Mutating a nanobody against a PCRF domain-containing protein

The target is a PCRF domain-containing protein from Pseudomonadota, or possibly one domain of it. The site is a mostly helical surface with a short loop and many charged side chains.

Target sequence: MSVFMEMLPVVEEQTNHWESIVDEKDALKTEIKRLNAQATQAKMDLHDLAEDLPIGWENILELANRTYAAYRDLTAARARLASFPGG

Starting nanobody: QVQLQESGGGLVQAGGSLRLSCAASGTLPSRRSMGWYRQAPGKERELVAGITRSGYTDYADSVKGRFTISRDNAKNTVYLQMNSLKPEDTAVYYCAVRVRLGGNYLDATQYWGQGTQVTVSS

Predicted structure:
């Protein structure tokens, strides 16, 4: 009886650990999709600004900062995904 | 002021193709970009493809090489050719017009269509 009861928590912890790894990887893939969409939009905005210059020159620095942040975050997330087992 | 009407959605088997159209009407400033977004049940709406005023295009990673965005400026219409469709592409697809007034490139007004359902069966 006690051995059986003691083994249940160990099996549950191993299963929960595996499920946590799978859930974290899936959540990261979902986040990468969001970050990629945001980075793509920032890239498109930067392209529009460059084509319309000198109109909008006052926005160059802030738009560049937004684009930098988007690609920094996307790049970090992709690197983290590459570190997952199997993946 | 801006009205967007999507068409071309439907049910298709995996590996198949669909072509979405979005006609924009109303008063459209010349500095506009157009795009396609999609939203699956329980998910956030995500950018799929965009096309700038000058015709520069870009795509989300998940659709690169399979989807092609194009526009016909004379008709104020944007298209999305979707090839090699997968069940993961199942979503409501929304057309959007992103408008920037004056020299403000930090904020844009985004107008949305009603959406068209795309369902890709296994």
């Amino acid at each position: 009886m006690s051995v059986f009861m003691e083994m249940l928590p160990v099996v549950e912890e191993q299963t929960n650990h595996w499920e946590s790894i799978v859930d974290e990887k899936d959540a990261l893939k979902t986040e990468i999709k969001r970050l990629n969409a945001q980075a793509t939009q920032a890239k498109m905005d930067l392209h529009d600004l460059a084509e319309d210059l000198p109109i909008g020159w006052e926005n160059i620095l802030e738009l560049a900062n937004r684009t930098y942040a988007a690609y920094r975050d996307l790049t970090a997330a992709r690197a983290r995904l590459a570190s997952f087992p199997g993946g | 002021q801006v009205q967007l009407q999507e068409s071309g959605g439907g049910l298709v088997q995996a590996g198949g193709s669909l072509r979405l159209s979005c006609a924009a009407s109303g008063t459209l400033p010349s500095r506009r970009s157009m795009g396609w977004y999609r939203q699956a049940p329980g998910k956030e709406r995500e950018l799929v493809a965009g096309i700038t005023r000058s015709g520069y295009t870009d795509y989300a990673d998940s659709v690169k090489g399979r989807f092609t965005i194009s526009r016909d400026n004379a008709k104020n219409t944007v298209y999305l050719q979707m090839n090699s469709l997968k069940p993961e592409d199942t979503a409501v697809y929304y057309c959007a017009v992103r408008v920037r007034l004056g020299g403000n490139y930090l904020d844009a007004t985004q107008y949305w269509g009603q959406g068209t359902q795309v369902t890709v069966s296994s």

All structures and binding effects here come from computed models, not measurements. Numbering is sequential along each chain and follows no antibody scheme. Each round mutates the parent sequence, the best binder so far, and is judged against it.

1. Q: Binder R98, in CDR3, touches target Q41 and forms a salt bridge with D45. Binder Y105, also in CDR3, lies across target D48, L49, D52, I55, G56 and N59. True or false: R to E at position 98 plus Y to I at position 105 changes predicted binding very little.

A: False; predicted binding deteriorates, and the parent stays. The model cannot place the binder reliably. Charge repulsion from target D45 and loss of the ring are both plausible causes.

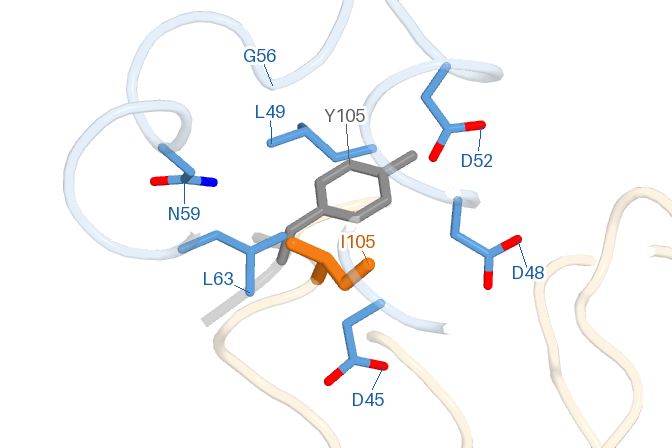
Y to I at position 105 near target D48, L49, D52 and N59, with the old side chain gray, the new one orange and target residues blue. In every panel, a dashed line is a polar contact in that particular model; the text counts only contacts that most of the models share.

2. Q: Binder R100, in CDR3, forms salt bridges with target D45 and D48. How does R to Y at position 100 change affinity?

A: The model predicts a rise, and this becomes the parent sequence. Y100 hydrogen-bonds to both aspartates and rests against them. A ring with a hydroxyl may supply enough contact to outweigh the lost charge.

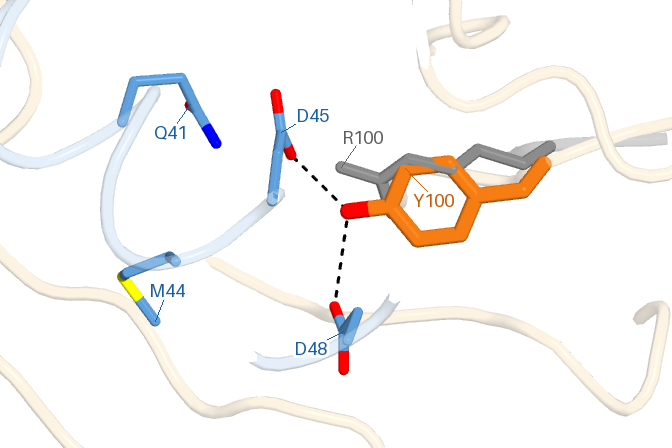
R to Y at position 100, with target Q41, M44, D45 and D48.

3. Q: Binder L106, in CDR3, touches target N59, E62 and L63, and its backbone hydrogen-bonds to R66. Good or bad for binding: L to F at position 106?

A: Neither, by prediction, so the parent stays. F106 keeps the backbone bond and trades contact with target L63 for packing against R66, perhaps an even exchange.

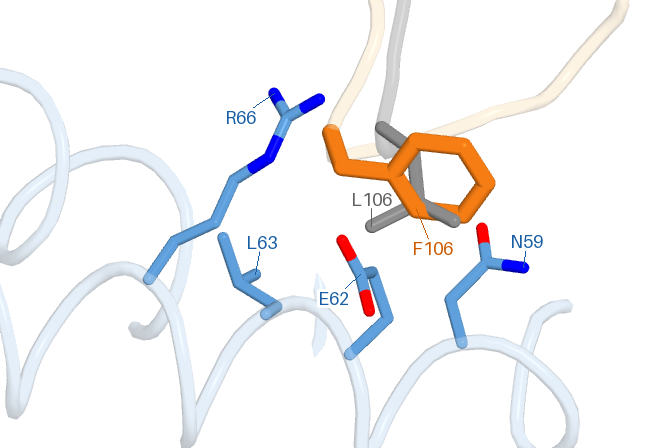
L to F at position 106, with target N59, E62, L63 and R66.

4. Q: Binder G50, in CDR2, only grazes target M44. Is G to P at position 50 worth making?

A: Not for binding; little change is expected, and it is dropped. P50 sits against target T40 and M44, but binder D61 loses its hydrogen bonds to target N36, which may offset the gain.

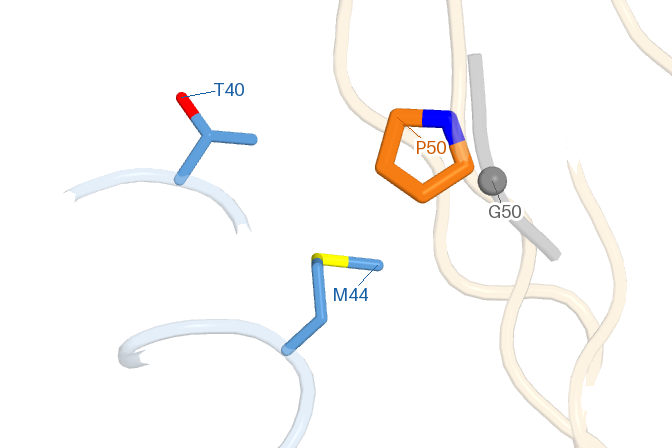
G to P at position 50, with target T40 and M44.

5. Q: Binder Y105 covers target D48, L49, D52, G56 and N59, hydrogen-bonding to D52 and, through its backbone, N59. True or false: Y to D at position 105 changes predicted binding very little.

A: False; predicted binding weakens, and the parent stays. D105 makes no lasting contact. A short acid probably cannot cover this patch and may be repelled by its aspartates.

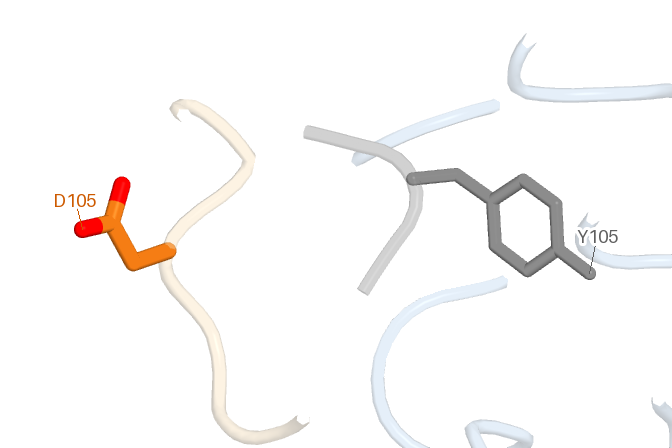
Y to D at position 105, with the old binder overlaid on the new pose and no target residue near enough to draw.

6. Q: Binder G50 has no side chain and scarcely reaches target M44. How does G to W at position 50 change affinity?

A: Predicted affinity stays about level, and the parent is kept. W50 leans on target M44, while binder L47, D58 and D61 each lose a contact. The bulk may shift the interface without improving it.

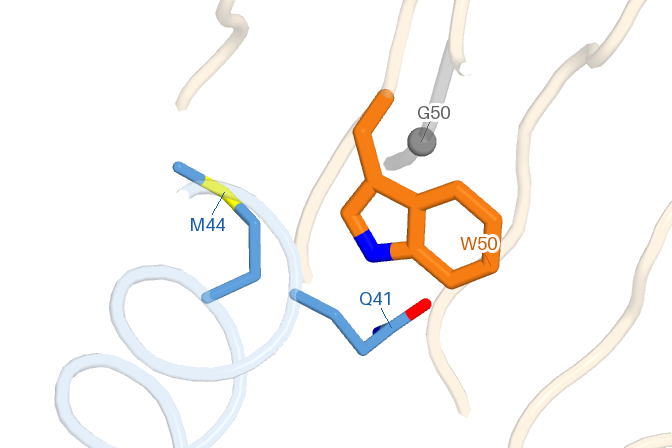
G to W at position 50, with target Q41 and M44.

7. Q: Binder R98 rests on target Q41 and pairs with D45. Good or bad for binding: R to Y at position 98?

A: Bad, the model predicts, so R98 stays. Y98 still touches target Q41 but loses the salt bridge, suggesting that charge matters here.

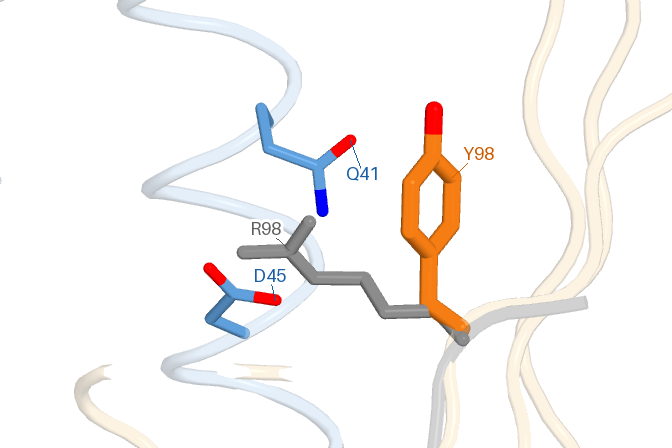
R to Y at position 98, with target Q41 and D45.

8. Q: Binder R32, in CDR1, has no stable contact. Binder D58, in CDR2, touches target T40 and M44 and forms a salt bridge with K43. Is R to N at position 32 plus D to F at position 58 worth making?

A: Probably, yes. A binding gain is predicted, and both mutations enter the parent sequence. N32 brushes target D48, while F58 lies against T40, K43 and M44. Binder R31 also gains a salt bridge to target D52. The ring may suit the nonpolar parts of its neighbors, but neither mutation can be credited alone.

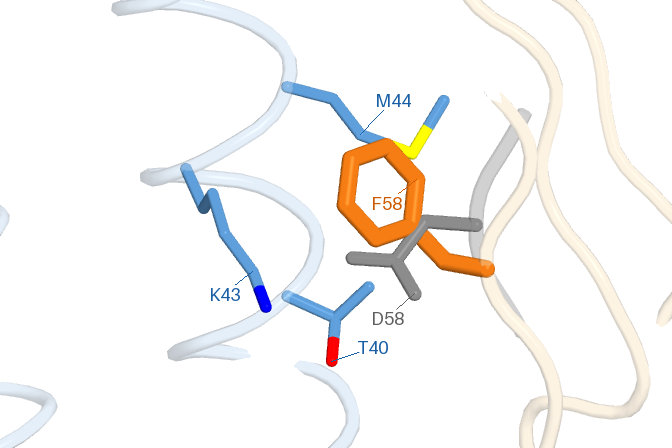
D to F at position 58, with target T40, K43 and M44.

9. Q: Binder T109, in CDR3, makes no regular contact with the target. True or false: T to I at position 109 changes predicted binding very little.

A: False; predicted binding improves, and the mutation is carried forward. I109 makes no regular contact either, so the contacts leave this gain unexplained.

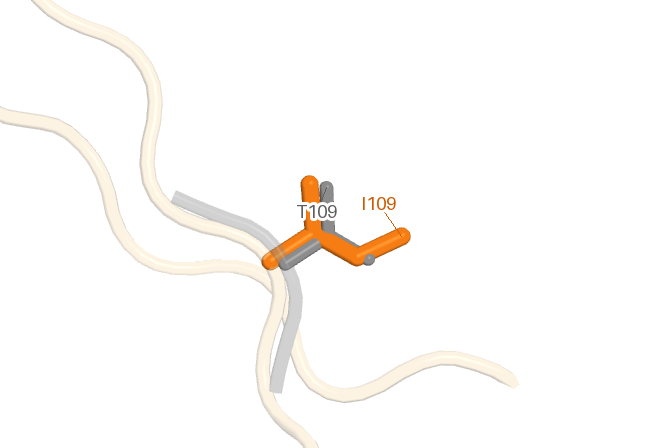
T to I at position 109, with no target residue near enough to draw.

10. Q: Binder I51, in CDR2, only skims target M44. How does I to M at position 51 change affinity?

A: Predicted affinity drops sharply, and I51 stays. M51 skims the same residue, so contacts do not account for the drop. Isoleucine may support the shape of CDR2.

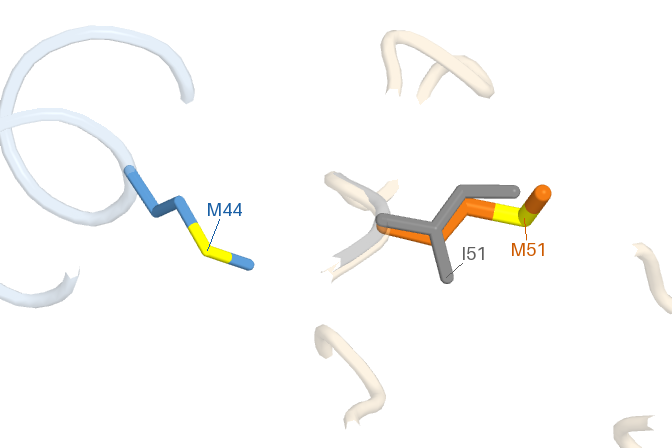
I to M at position 51, with target M44.

11. Q: In CDR2, binder G50 grazes target M44, and binder T52 sits against target M44 and H47. Good or bad for binding: G to N at position 50 plus T to A at position 52?

A: Bad, by prediction, and both are dropped. N50 contacts target M44, but A52 only brushes H47, D48 and E51. Framework contacts with target T30, K33 and A37 also disappear. Lost packing may be responsible, though the two mutations cannot be separated.

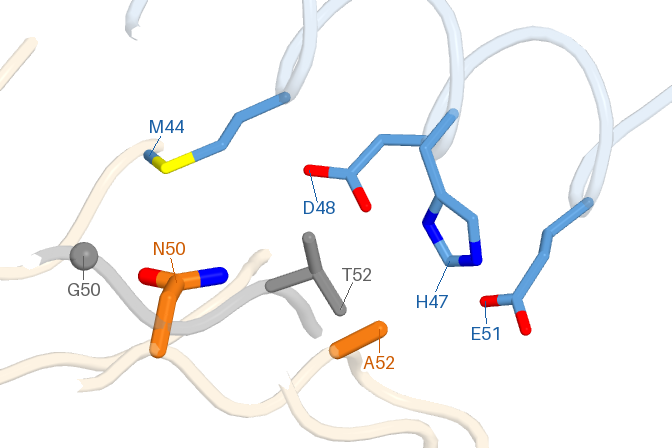
G to N at position 50 and T to A at position 52, with target M44, H47, D48 and E51.

12. Q: Binder Y100 rests on target D45 and D48 and hydrogen-bonds to D45. Is Y to L at position 100 worth making?

A: Probably not; binding is predicted to fall steeply, so Y100 stays. L100 holds no stable contact. Unlike arginine or tyrosine, leucine has no side-chain hydrogen-bond donor, which these aspartates seem to need.

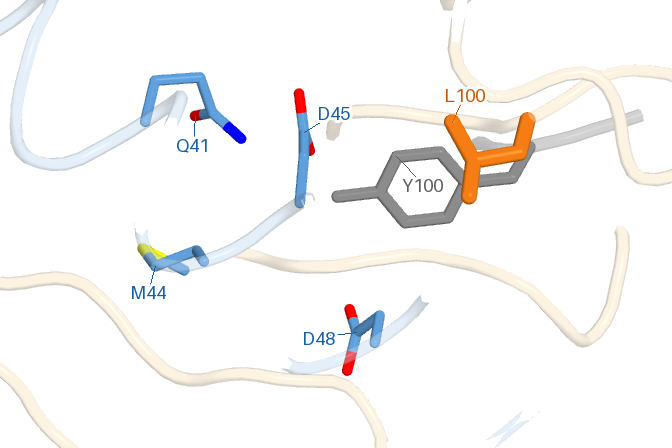
Y to L at position 100, with target Q41, M44, D45 and D48.

13. Q: Binder G50 still only grazes target M44, but the parent has changed since round 6. True or false: G to W at position 50 now changes predicted binding very little.

A: False; predicted binding declines, and G50 stays. W50 again leans on target M44, and the contacts show no clear cause. The newer parent, with F58 on that same methionine, may leave less room.

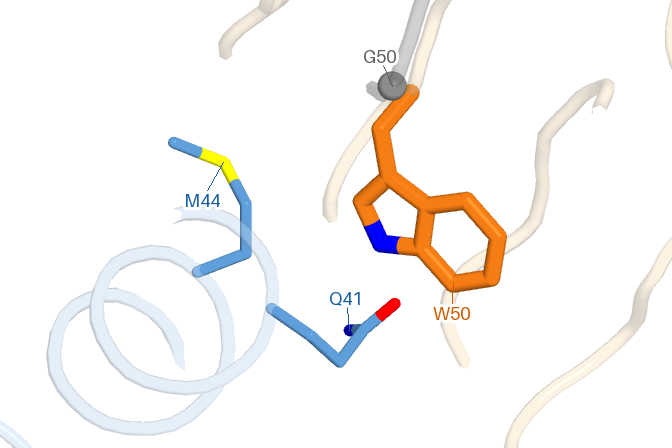
G to W at position 50, with target Q41 and M44.

14. Q: Binder I51 skims target M44. Binder R98 touches target Q41 and D45, pairs with D45, and lies near the like-charged R66. How does I to F at position 51 plus R to K at position 98 change affinity?

A: A large fall is predicted, and the parent stays. F51 still only skims target M44, while K98 keeps the salt bridge but loses the packing. Either could matter, and round 10 suggests position 51 is sensitive by itself.

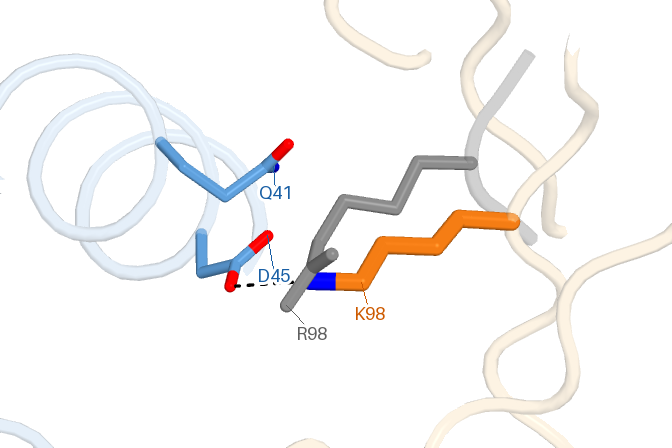
R to K at position 98, with target Q41 and D45.

15. Q: Binder Y105 covers target D48, L49 and D52 and hydrogen-bonds to D52. Good or bad for binding: Y to K at position 105?

A: Very bad, the model predicts, so Y105 stays. K105 merely brushes target N59. With both acid and base faring poorly, this patch seems to need tyrosine's broad ring and hydroxyl more than a charge.

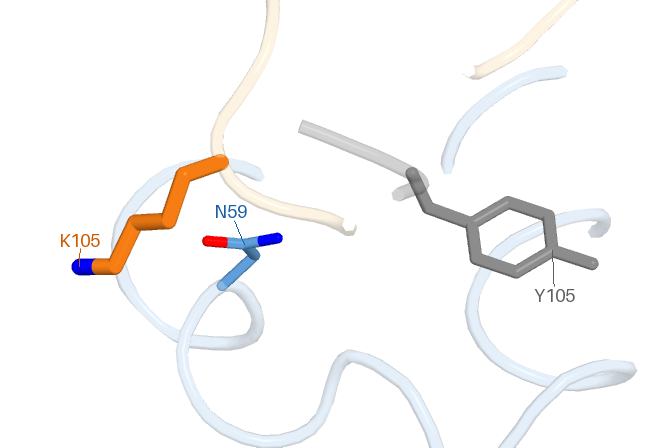
Y to K at position 105, with target N59 and the old binder overlaid on the new pose.

16. Q: Binder L106 touches target N59, E62 and L63, with a backbone hydrogen bond to R66. Is L to Y at position 106 worth making?

A: Probably not; a large binding loss is predicted, and L106 stays. Y106 touches the same residues as the tolerated F106, so its contacts do not explain the difference. The added hydroxyl or the changed parent may be responsible.

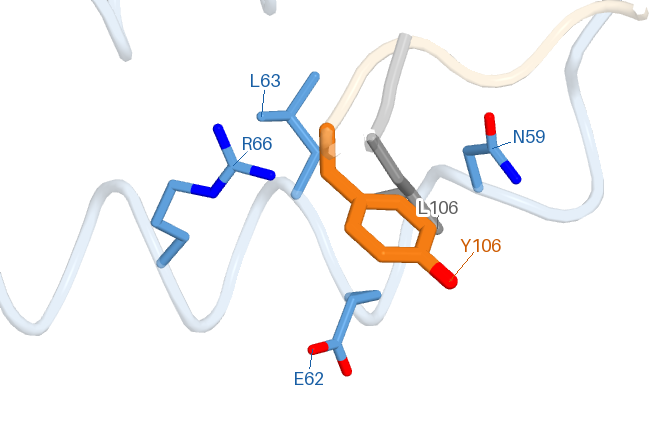
L to Y at position 106, with target N59, E62, L63 and R66.

The best design comes from round 9 and carries R to N at position 32, D to F at position 58, R to Y at position 100 and T to I at position 109. Its interface is modelled confidently, and its predicted binding is far better than the starting nanobody's.

Final sequence: QVQLQESGGGLVQAGGSLRLSCAASGTLPSRNSMGWYRQAPGKERELVAGITRSGYTFYADSVKGRFTISRDNAKNTVYLQMNSLKPEDTAVYYCAVRVYLGGNYLDAIQYWGQGTQVTVSS

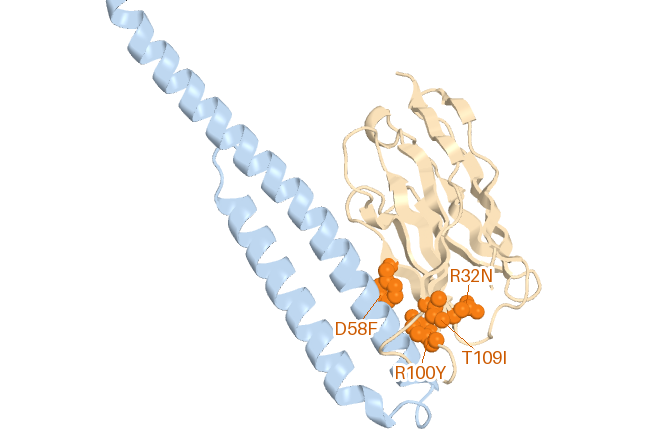
The final complex, with the target pale blue, the binder pale orange and the changed side chains as orange spheres.

The predictions favor a binder whose CDR3 meets the target's acidic patch with both packing and polar bonds: arginine at 98 against target Q41 and D45, tyrosine at 100 against D45 and D48, and tyrosine at 105 across D48, L49 and D52. Leucine at 106 suits target L63 and its neighbors, with phenylalanine tolerated in an earlier parent. In CDR2, binder T52 and F58 cover the area around target M44, though F58 is supported only together with N32. Binder R31 and R53 add salt bridges to target D52.

The predictions also favor I51 and I109, despite their scant contact, and give no reason to enlarge G50. They argue against a charge at binder position 105, leucine at 100, methionine at 51, and tyrosine at 98 or 106.